# Interface mutations in a minibinder against a DUF4019 protein

The target was a DUF4019 domain-containing protein from Acidobacteriota.

Target sequence: MPAGAQTVLDASIEDIDAGRYEKLYQEAADEWRQSATLEQSETTLRTLHEKLGSVRVRDFETAREEQTSTAPIPGHSLIVIYQTSFERGRGMETFTLVEHGGRWYLARYFVSSTALK

Starting binder sequence: SDDYYPIFLDPPLKDGDSIDLFKKDSGDSVRLTFYAKDDPEDNYYEVSYFDSDGREVEKYFKSKDFNEAADVLFKKYMELR

The predicted pose of the binder on its target:
């Protein structure tokens, strides 16, 4: 994994775990902020935390680096998957990072879990 | 044995956006794609299998309900990963 991407991933994880959702949002990729407002993102992330609780363990599953010219995120990206144990259930977390101008940014975060029903 | 249910996704998908879950041993993926229509009531999600060259090999599922499509996405990924 590129060193710059690892740094951004670690910072994003720390912000999510600490509930620093505005910081996460303001440091995210332009694609994120163009697609959602701060309020929408904070609501989604807060709801996720309310349903799942805190992370107990994150187990790295895979990371895949992509270079593509097509939608949805053309350019240089990295997709990282964790199998994650939360207080209220297990889930899978997927982080999408994108490189712009030699710098990395979090562009997408999603979680699947039976505890989100 | 893995009962994964709705995804919380941020930011939301836009027309043509997709979620790709890649197999560990190859560049093949299971992909959920959102298709926006002129009438939003006709919007839908499709779950398909893509090979490492980015070619769609098989269509698994189509639904207007994001959570139904997301459930299929994760079940297929867990089956094939």
């Amino acid at each position: 994994m590129p060193a710059g991407a690892q740094t951004v991933l670690d910072a994003s994880i720390e912000d999510i775990d600490a509930g620093r959702y505005e910081k996460l949002y303001q440091e995210a990729a332009d694609e994120w902020r163009q697609s959602a407002t701060l309020e929408q993102s904070e609501t989604t992330l807060r709801t996720l935390h309310e349903k799942l609780g805190s992370v107990r363990v994150r187990d790295f599953e895979t990371a895949r680096e992509e270079q593509t010219s097509t939608a949805p995120i053309p350019g240089h990206s990295l997709i990282v998957i964790y199998q994650t144990s939360f207080e209220r259930g297990r889930g899978m977390e997927t982080f999408t990072l994108v490189e712009h101008g030699g710098r990395w940014y979090l562009a997408r975060y999603f979680v699947s879990s039976t505890a989100l029903k | 044995s893995d009962d994964y249910y709705p995804i919380f996704l941020d930011p939301p998908l836009k027309d043509g956006d997709s979620i790709d879950l890649f197999k560990k041993d190859s560049g093949d993926s299971v992909r959920l794609t959102f298709y926006a229509k002129d009438d939003p009531e006709d919007n839908y999600y499709e779950v398909s299998y893509f090979d490492s060259d980015g070619r769609e090999v098989e269509k698994y599922f189509k639904s207007k309900d994001f959570n139904e499509a997301a459930d299929v996405l994760f079940k297929k990924y867990m089956e094939l990963r």

All structures and outcomes came from a computational prediction of the interface, and none was measured.

## The first strand and its adjoining loop

Step 1 introduced p.Pro12Leu in a binder loop, where the proline had only grazed target Ser35 and Ala36. The variant underperformed the starting design in silico, so that design remained the parent. The complex could not be modelled reliably, which left the cause uncertain.

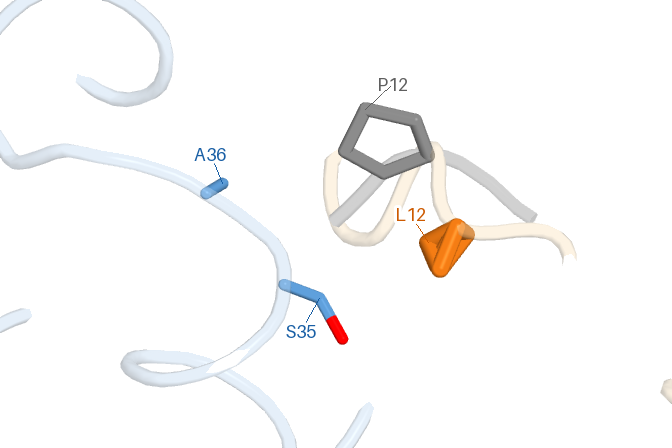
Binder p.Pro12Leu, with the old side chain in gray, the new one in orange and target Ser35 and Ala36 in blue. Each close-up shows one of several predicted models, with close polar atoms joined by dashes; some don't hold up in repeat predictions, and the text doesn't count them.

Step 2 combined p.Asp10Met + p.Asp17Gln. Binder Asp10, in the first strand, had contacted target Trp32, Ser41 and Thr44 and hydrogen-bonded to Ser41. Asp17, in the second strand, had touched target Pro72 and formed a salt bridge with Arg108. The pair was predicted to be beneficial and became the parent. Met10 kept the packing and a backbone hydrogen bond to target Tyr109, while Gln17 hydrogen-bonded to Arg108. Methionine may have suited the tryptophan's nonpolar surface better than a charge did, although neither mutation was isolated.

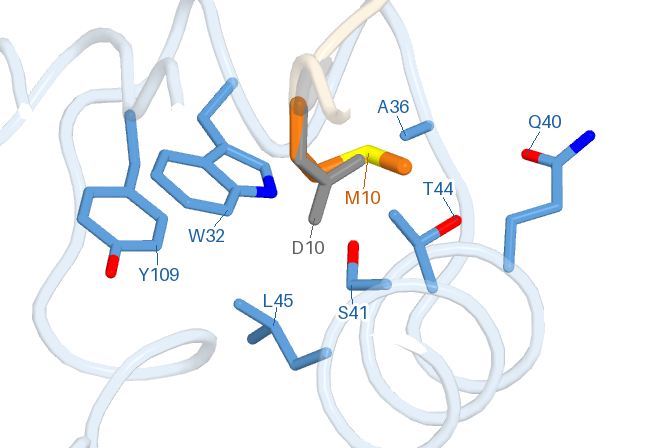
Binder p.Asp10Met among target Trp32, Ser41, Thr44 and Tyr109.

## Side chains along both strands

In step 3, p.Phe22Ala removed a second-strand ring that had rested against target Thr62, Ala63, Arg64, Ile79 and Ile81. The variant was expected to be a much weaker binder and was discarded. Ala22 scarcely reached Arg64, probably leaving the target's isoleucine patch uncovered.

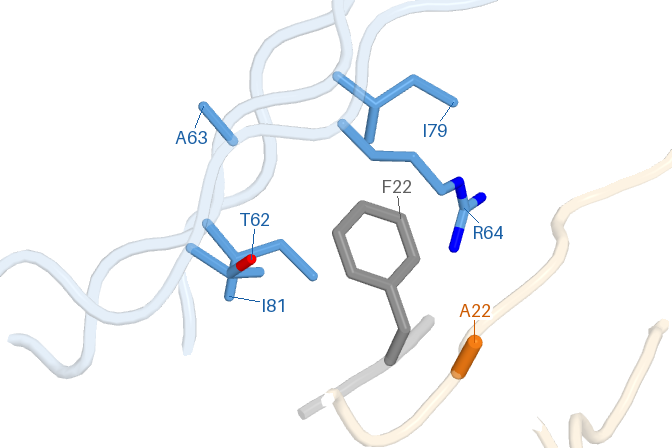
Binder p.Phe22Ala facing target Thr62, Arg64, Ile79 and Ile81.

Step 4, p.Met10Phe, replaced the methionine lying against target Trp32, Ser41 and Thr44. It was inferior by the score and was not retained. Phe10 added target Ala36 to those contacts, but binder Phe22 lost target Thr62, Ala63 and Ile81. Accommodating the rigid ring may have shifted the binder.

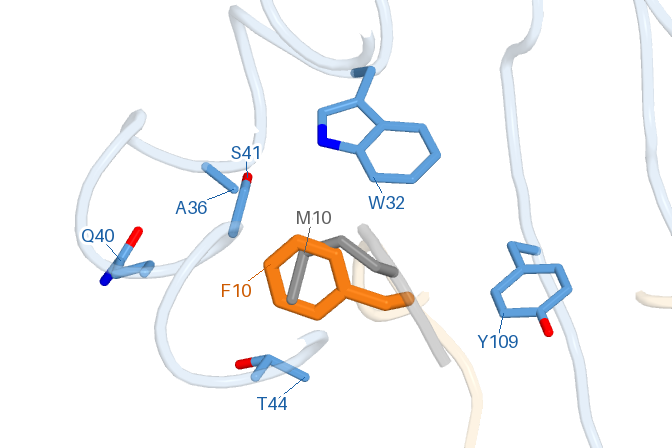
Binder p.Met10Phe beside target Trp32, Ala36, Ser41 and Thr44.

Step 5 made p.Gln17Met, replacing the amide that had hydrogen-bonded to target Arg108. The mutation was predicted to be deleterious, and the parent was kept. Met17 touched target Pro74 instead, and binder Leu9 and Pro11 also lost interactions with Arg108. The arginine apparently favored a polar partner here.

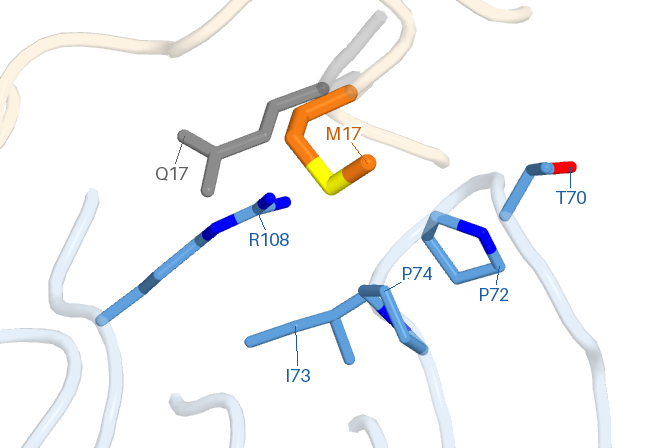
Binder p.Gln17Met near target Pro72, Pro74 and Arg108.

Step 6 tested p.Phe8Asn in the first strand, where the ring had met target Thr47, Leu48 and Lys51 and the backbone had paired with Val111. This variant underperformed in silico and was dropped. Asn8 only brushed target Phe110, and the backbone bond between binder Pro6 and target Ser113 disappeared. A nonpolar side chain here probably helped hold the strand in place.

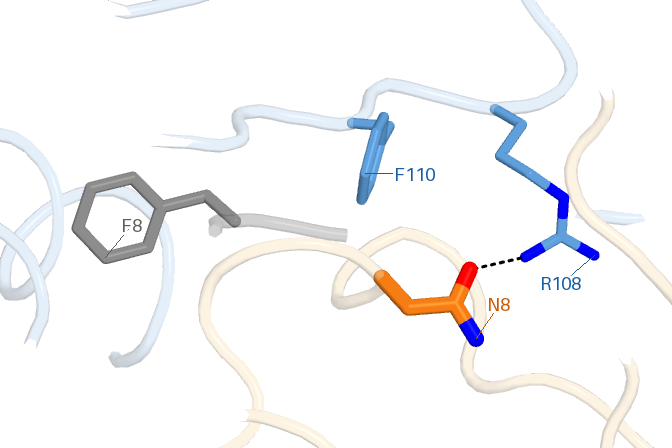
Binder p.Phe8Asn near target Arg108 and Phe110, with the old binder superimposed on the new pose.

Step 7, p.Phe22Pro, replaced the ring that spanned target Thr62 to Arg64, Ile79 and Ile81. The variant outperformed the parent in silico and took its place. Pro22 retained Arg64 and both isoleucines, and binder Leu21 gained contact with target Ile81. Unlike alanine, proline still covered the nonpolar patch, and its compact, constrained ring may have seated the strand better than phenylalanine.

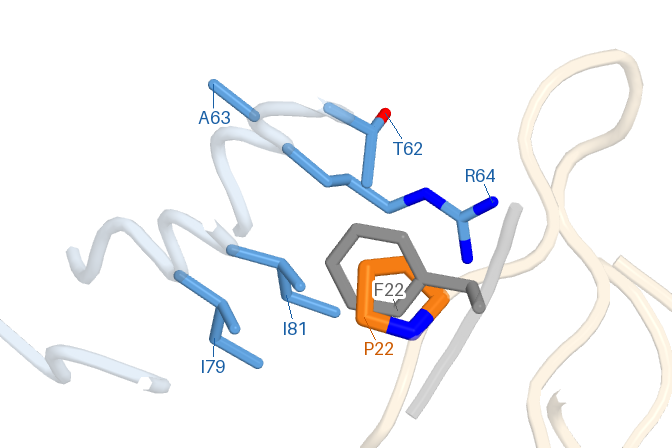
Binder p.Phe22Pro against target Arg64, Ile79 and Ile81.

## The helix and the surface around target Trp32

In step 8, p.Met78Gln altered a binder helix residue that had only glancing contact with target Gln83 and Met92. The result was far inferior by the score and was set aside. Gln78 had no persistent target contact, and binder Tyr5, Pro6 and Pro11 lost interactions. Such light original contacts did not explain so large an effect, though methionine may have supported the binder's own fold.

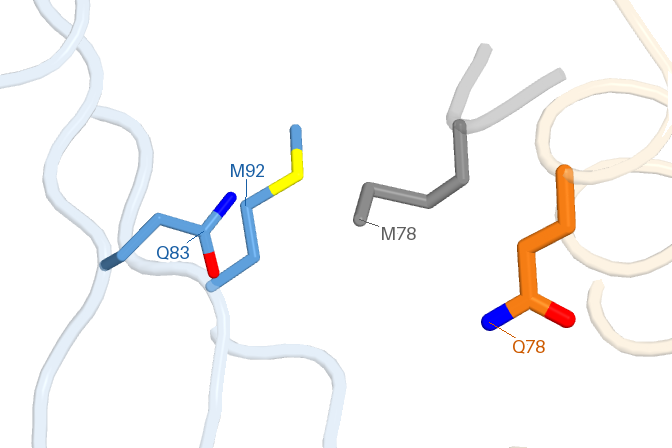
Binder p.Met78Gln near target Gln83 and Met92.

Step 9 paired p.Met10Asn + p.Asp71Ser. Met10 had lain against target Trp32, Gln40, Ser41 and Thr44, whereas Asp71, in the binder helix, had no stable target partner. The combination was predicted to be strongly deleterious and was rejected. Asn10 touched target Trp32 and Ala36 and hydrogen-bonded to Ser41, but lost the backbone bond to Tyr109. Ser71 remained unengaged, making position 10 the likelier cause.

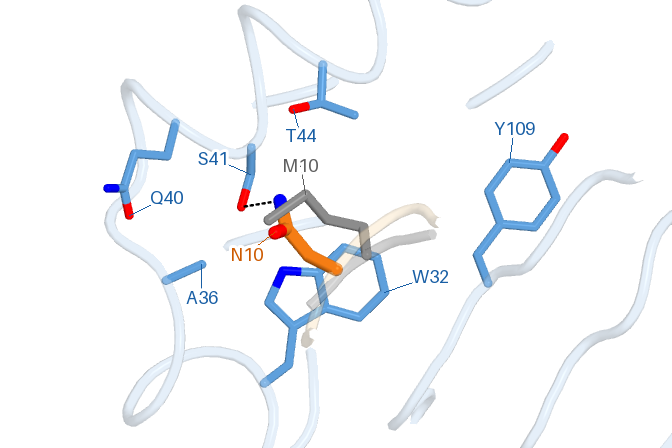
Binder p.Met10Asn among target Trp32, Ala36, Ser41 and Tyr109.

Step 10 applied p.Met10Asn alone, removing the same methionine from beside target Trp32 and Thr44. It underperformed greatly in silico, leaving the parent unchanged. No dependable binding arrangement emerged. Asparagine was thus sufficient for a large loss, probably because a short polar side chain could not replace methionine's packing.

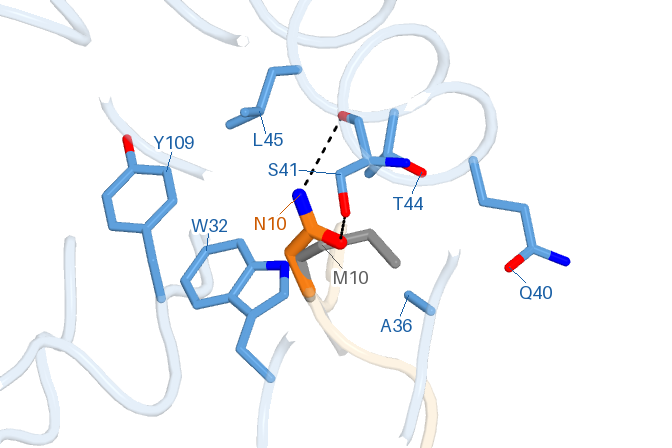
Binder p.Met10Asn beside target Trp32, Ser41, Thr44 and Leu45.

Step 11 changed two binder loops with p.Pro11Val + p.Ser26Gln. Pro11 had contacted target Trp32, Ser35 and Arg108, with a backbone hydrogen bond to the arginine, and Ser26 had made a backbone hydrogen bond to target Arg64. The variant was expected to bind much more weakly and was not kept. Val11 retained only Trp32, and Gln26 had no lasting target contact. Either loss could have been responsible.

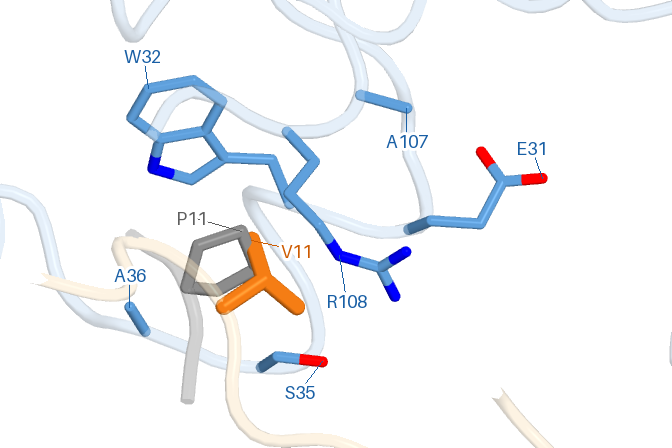
Binder p.Pro11Val near target Trp32, Ser35 and Arg108.

## Strand packing and the loops near charged target residues

Step 12 introduced p.Phe8Leu where the ring had touched target Thr44, Thr47, Leu48 and Lys51. Superior by the score, this variant became the parent. Leu8 kept Thr47, Leu48 and the backbone bond to target Val111 and also reached Leu116, while binder Leu21 gained target Phe110. Leucine seemed to supply the nonpolar surface that asparagine lacked, with a better fit than phenylalanine.

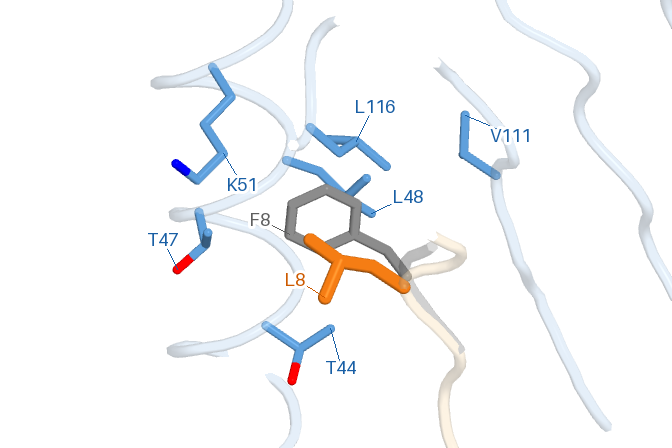
Binder p.Phe8Leu among target Thr47, Leu48, Val111 and Leu116.

Step 13 combined p.Met10Phe + p.Pro22Phe. Met10 had contacted target Trp32, Ser41 and Thr44, and Pro22 had covered target Arg64, Ile79 and Ile81. The pair underperformed markedly in silico and was discarded. Both rings reached additional target residues, yet binder Lys23 and Ser26 lost their backbone hydrogen bonds to Arg64. Added bulk probably disturbed the fit, consistent with the earlier single mutations at each position.

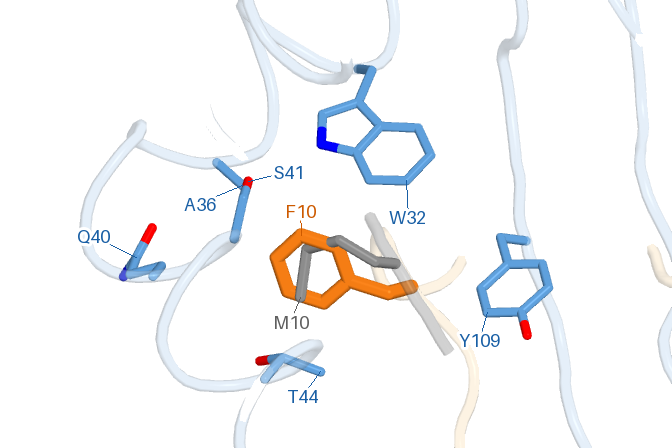
Binder p.Met10Phe against target Trp32, Ala36, Gln40 and Thr44.

In step 14, p.Asp28Thr changed a binder loop residue whose backbone had hydrogen-bonded to target Arg64. The mutation was predicted to be highly deleterious and was not adopted. Thr28 kept that bond, but binder Ser26 lost its own, and binder Lys24 and Arg81 no longer packed against target Glu61. Aspartate, which often stabilizes turns, may have maintained the loop's shape.

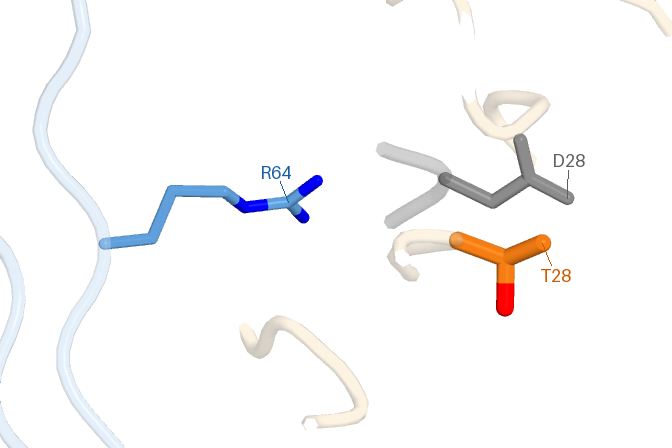
Binder p.Asp28Thr beside target Arg64.

Step 15, p.Leu8Tyr, replaced the leucine nestled against target Thr47, Leu48 and Leu116. A much weaker binder was expected, so leucine stayed. Tyr8 added target Thr44 and Lys51 to its contacts, but binder Ser26 and Gly27 lost backbone hydrogen bonds to target Arg64. The larger, hydroxyl-bearing ring may have tilted the binder at that loop's expense.

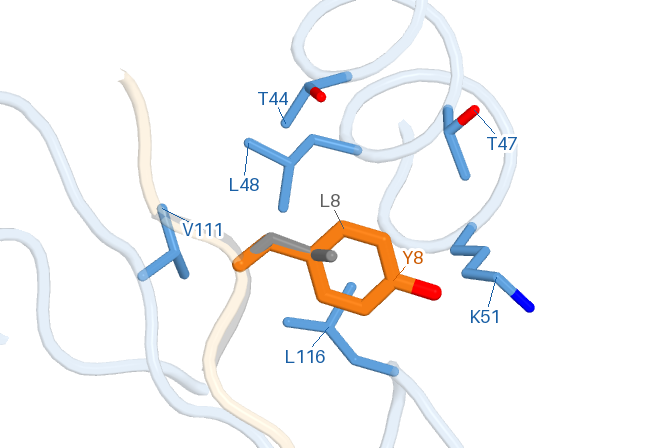
Binder p.Leu8Tyr among target Thr44, Thr47, Leu48, Lys51 and Leu116.

Step 16 joined p.Pro12Glu + p.Arg81Phe. Pro12 had made a backbone hydrogen bond to target Arg108, and the binder's terminal Arg81 had formed a salt bridge with target Glu61. The variant was far inferior by the score and was rejected. Neither new residue engaged the target consistently, and binder Pro11 lost its bond to Arg108. A loosened loop, the missing salt bridge or both could have accounted for the result.

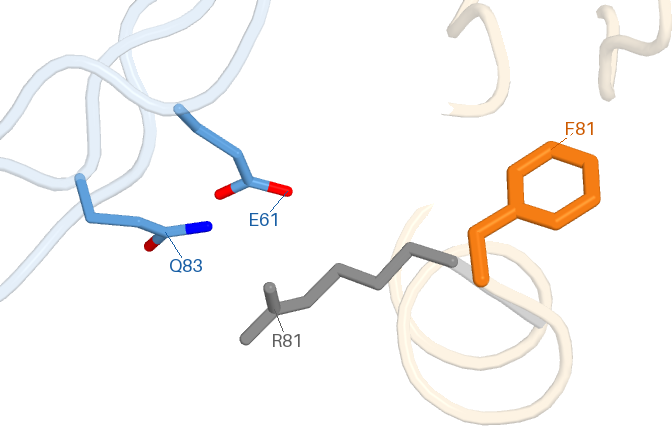
Binder p.Arg81Phe near target Glu61 and Gln83.

## The whole interface

The best design was the product of step 12, carrying p.Phe8Leu + p.Asp10Met + p.Asp17Gln + p.Phe22Pro. It far outperformed the starting design in silico, and its interface was predicted with confidence.

Final binder sequence: SDDYYPILLMPPLKDGQSIDLPKKDSGDSVRLTFYAKDDPEDNYYEVSYFDSDGREVEKYFKSKDFNEAADVLFKKYMELR

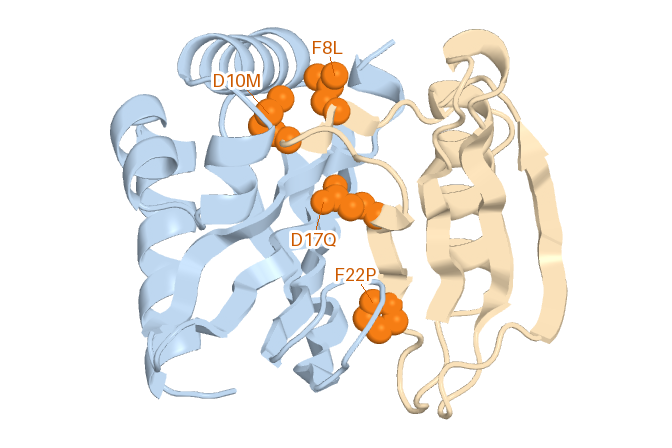
The final complex, with the target in pale blue, the binder in pale orange and side chains that differ from the start as orange spheres.

The predictions favored a binder whose backbone at positions 6, 8 and 10 paired with target Ser113, Val111 and Tyr109, supported by nonpolar side chains of moderate size. Leucine at binder position 8 suited target Thr47, Leu48 and Leu116, methionine at 10 suited the surface around target Trp32, and proline at 22 suited target Ile79 and Ile81. Binder Ile7, Leu9, Ile19 and Leu21 surrounded target Phe110, although they were never varied.

Around this core, the preferred design met target charges with polar groups. Binder Gln17 and the backbones of Pro11 and Pro12 engaged target Arg108, the binder loop from Lys23 to Asp28 engaged target Arg64, and binder Arg81 paired with target Glu61. The predictions also favored keeping binder Asp28 and Met78, despite their side chains having little direct target contact.

They disfavored aromatic rings at binder positions 8, 10 and 22, even when these touched more of the target. They likewise disfavored asparagine at 8 or 10, alanine at 22, methionine at 17 and leucine at 12.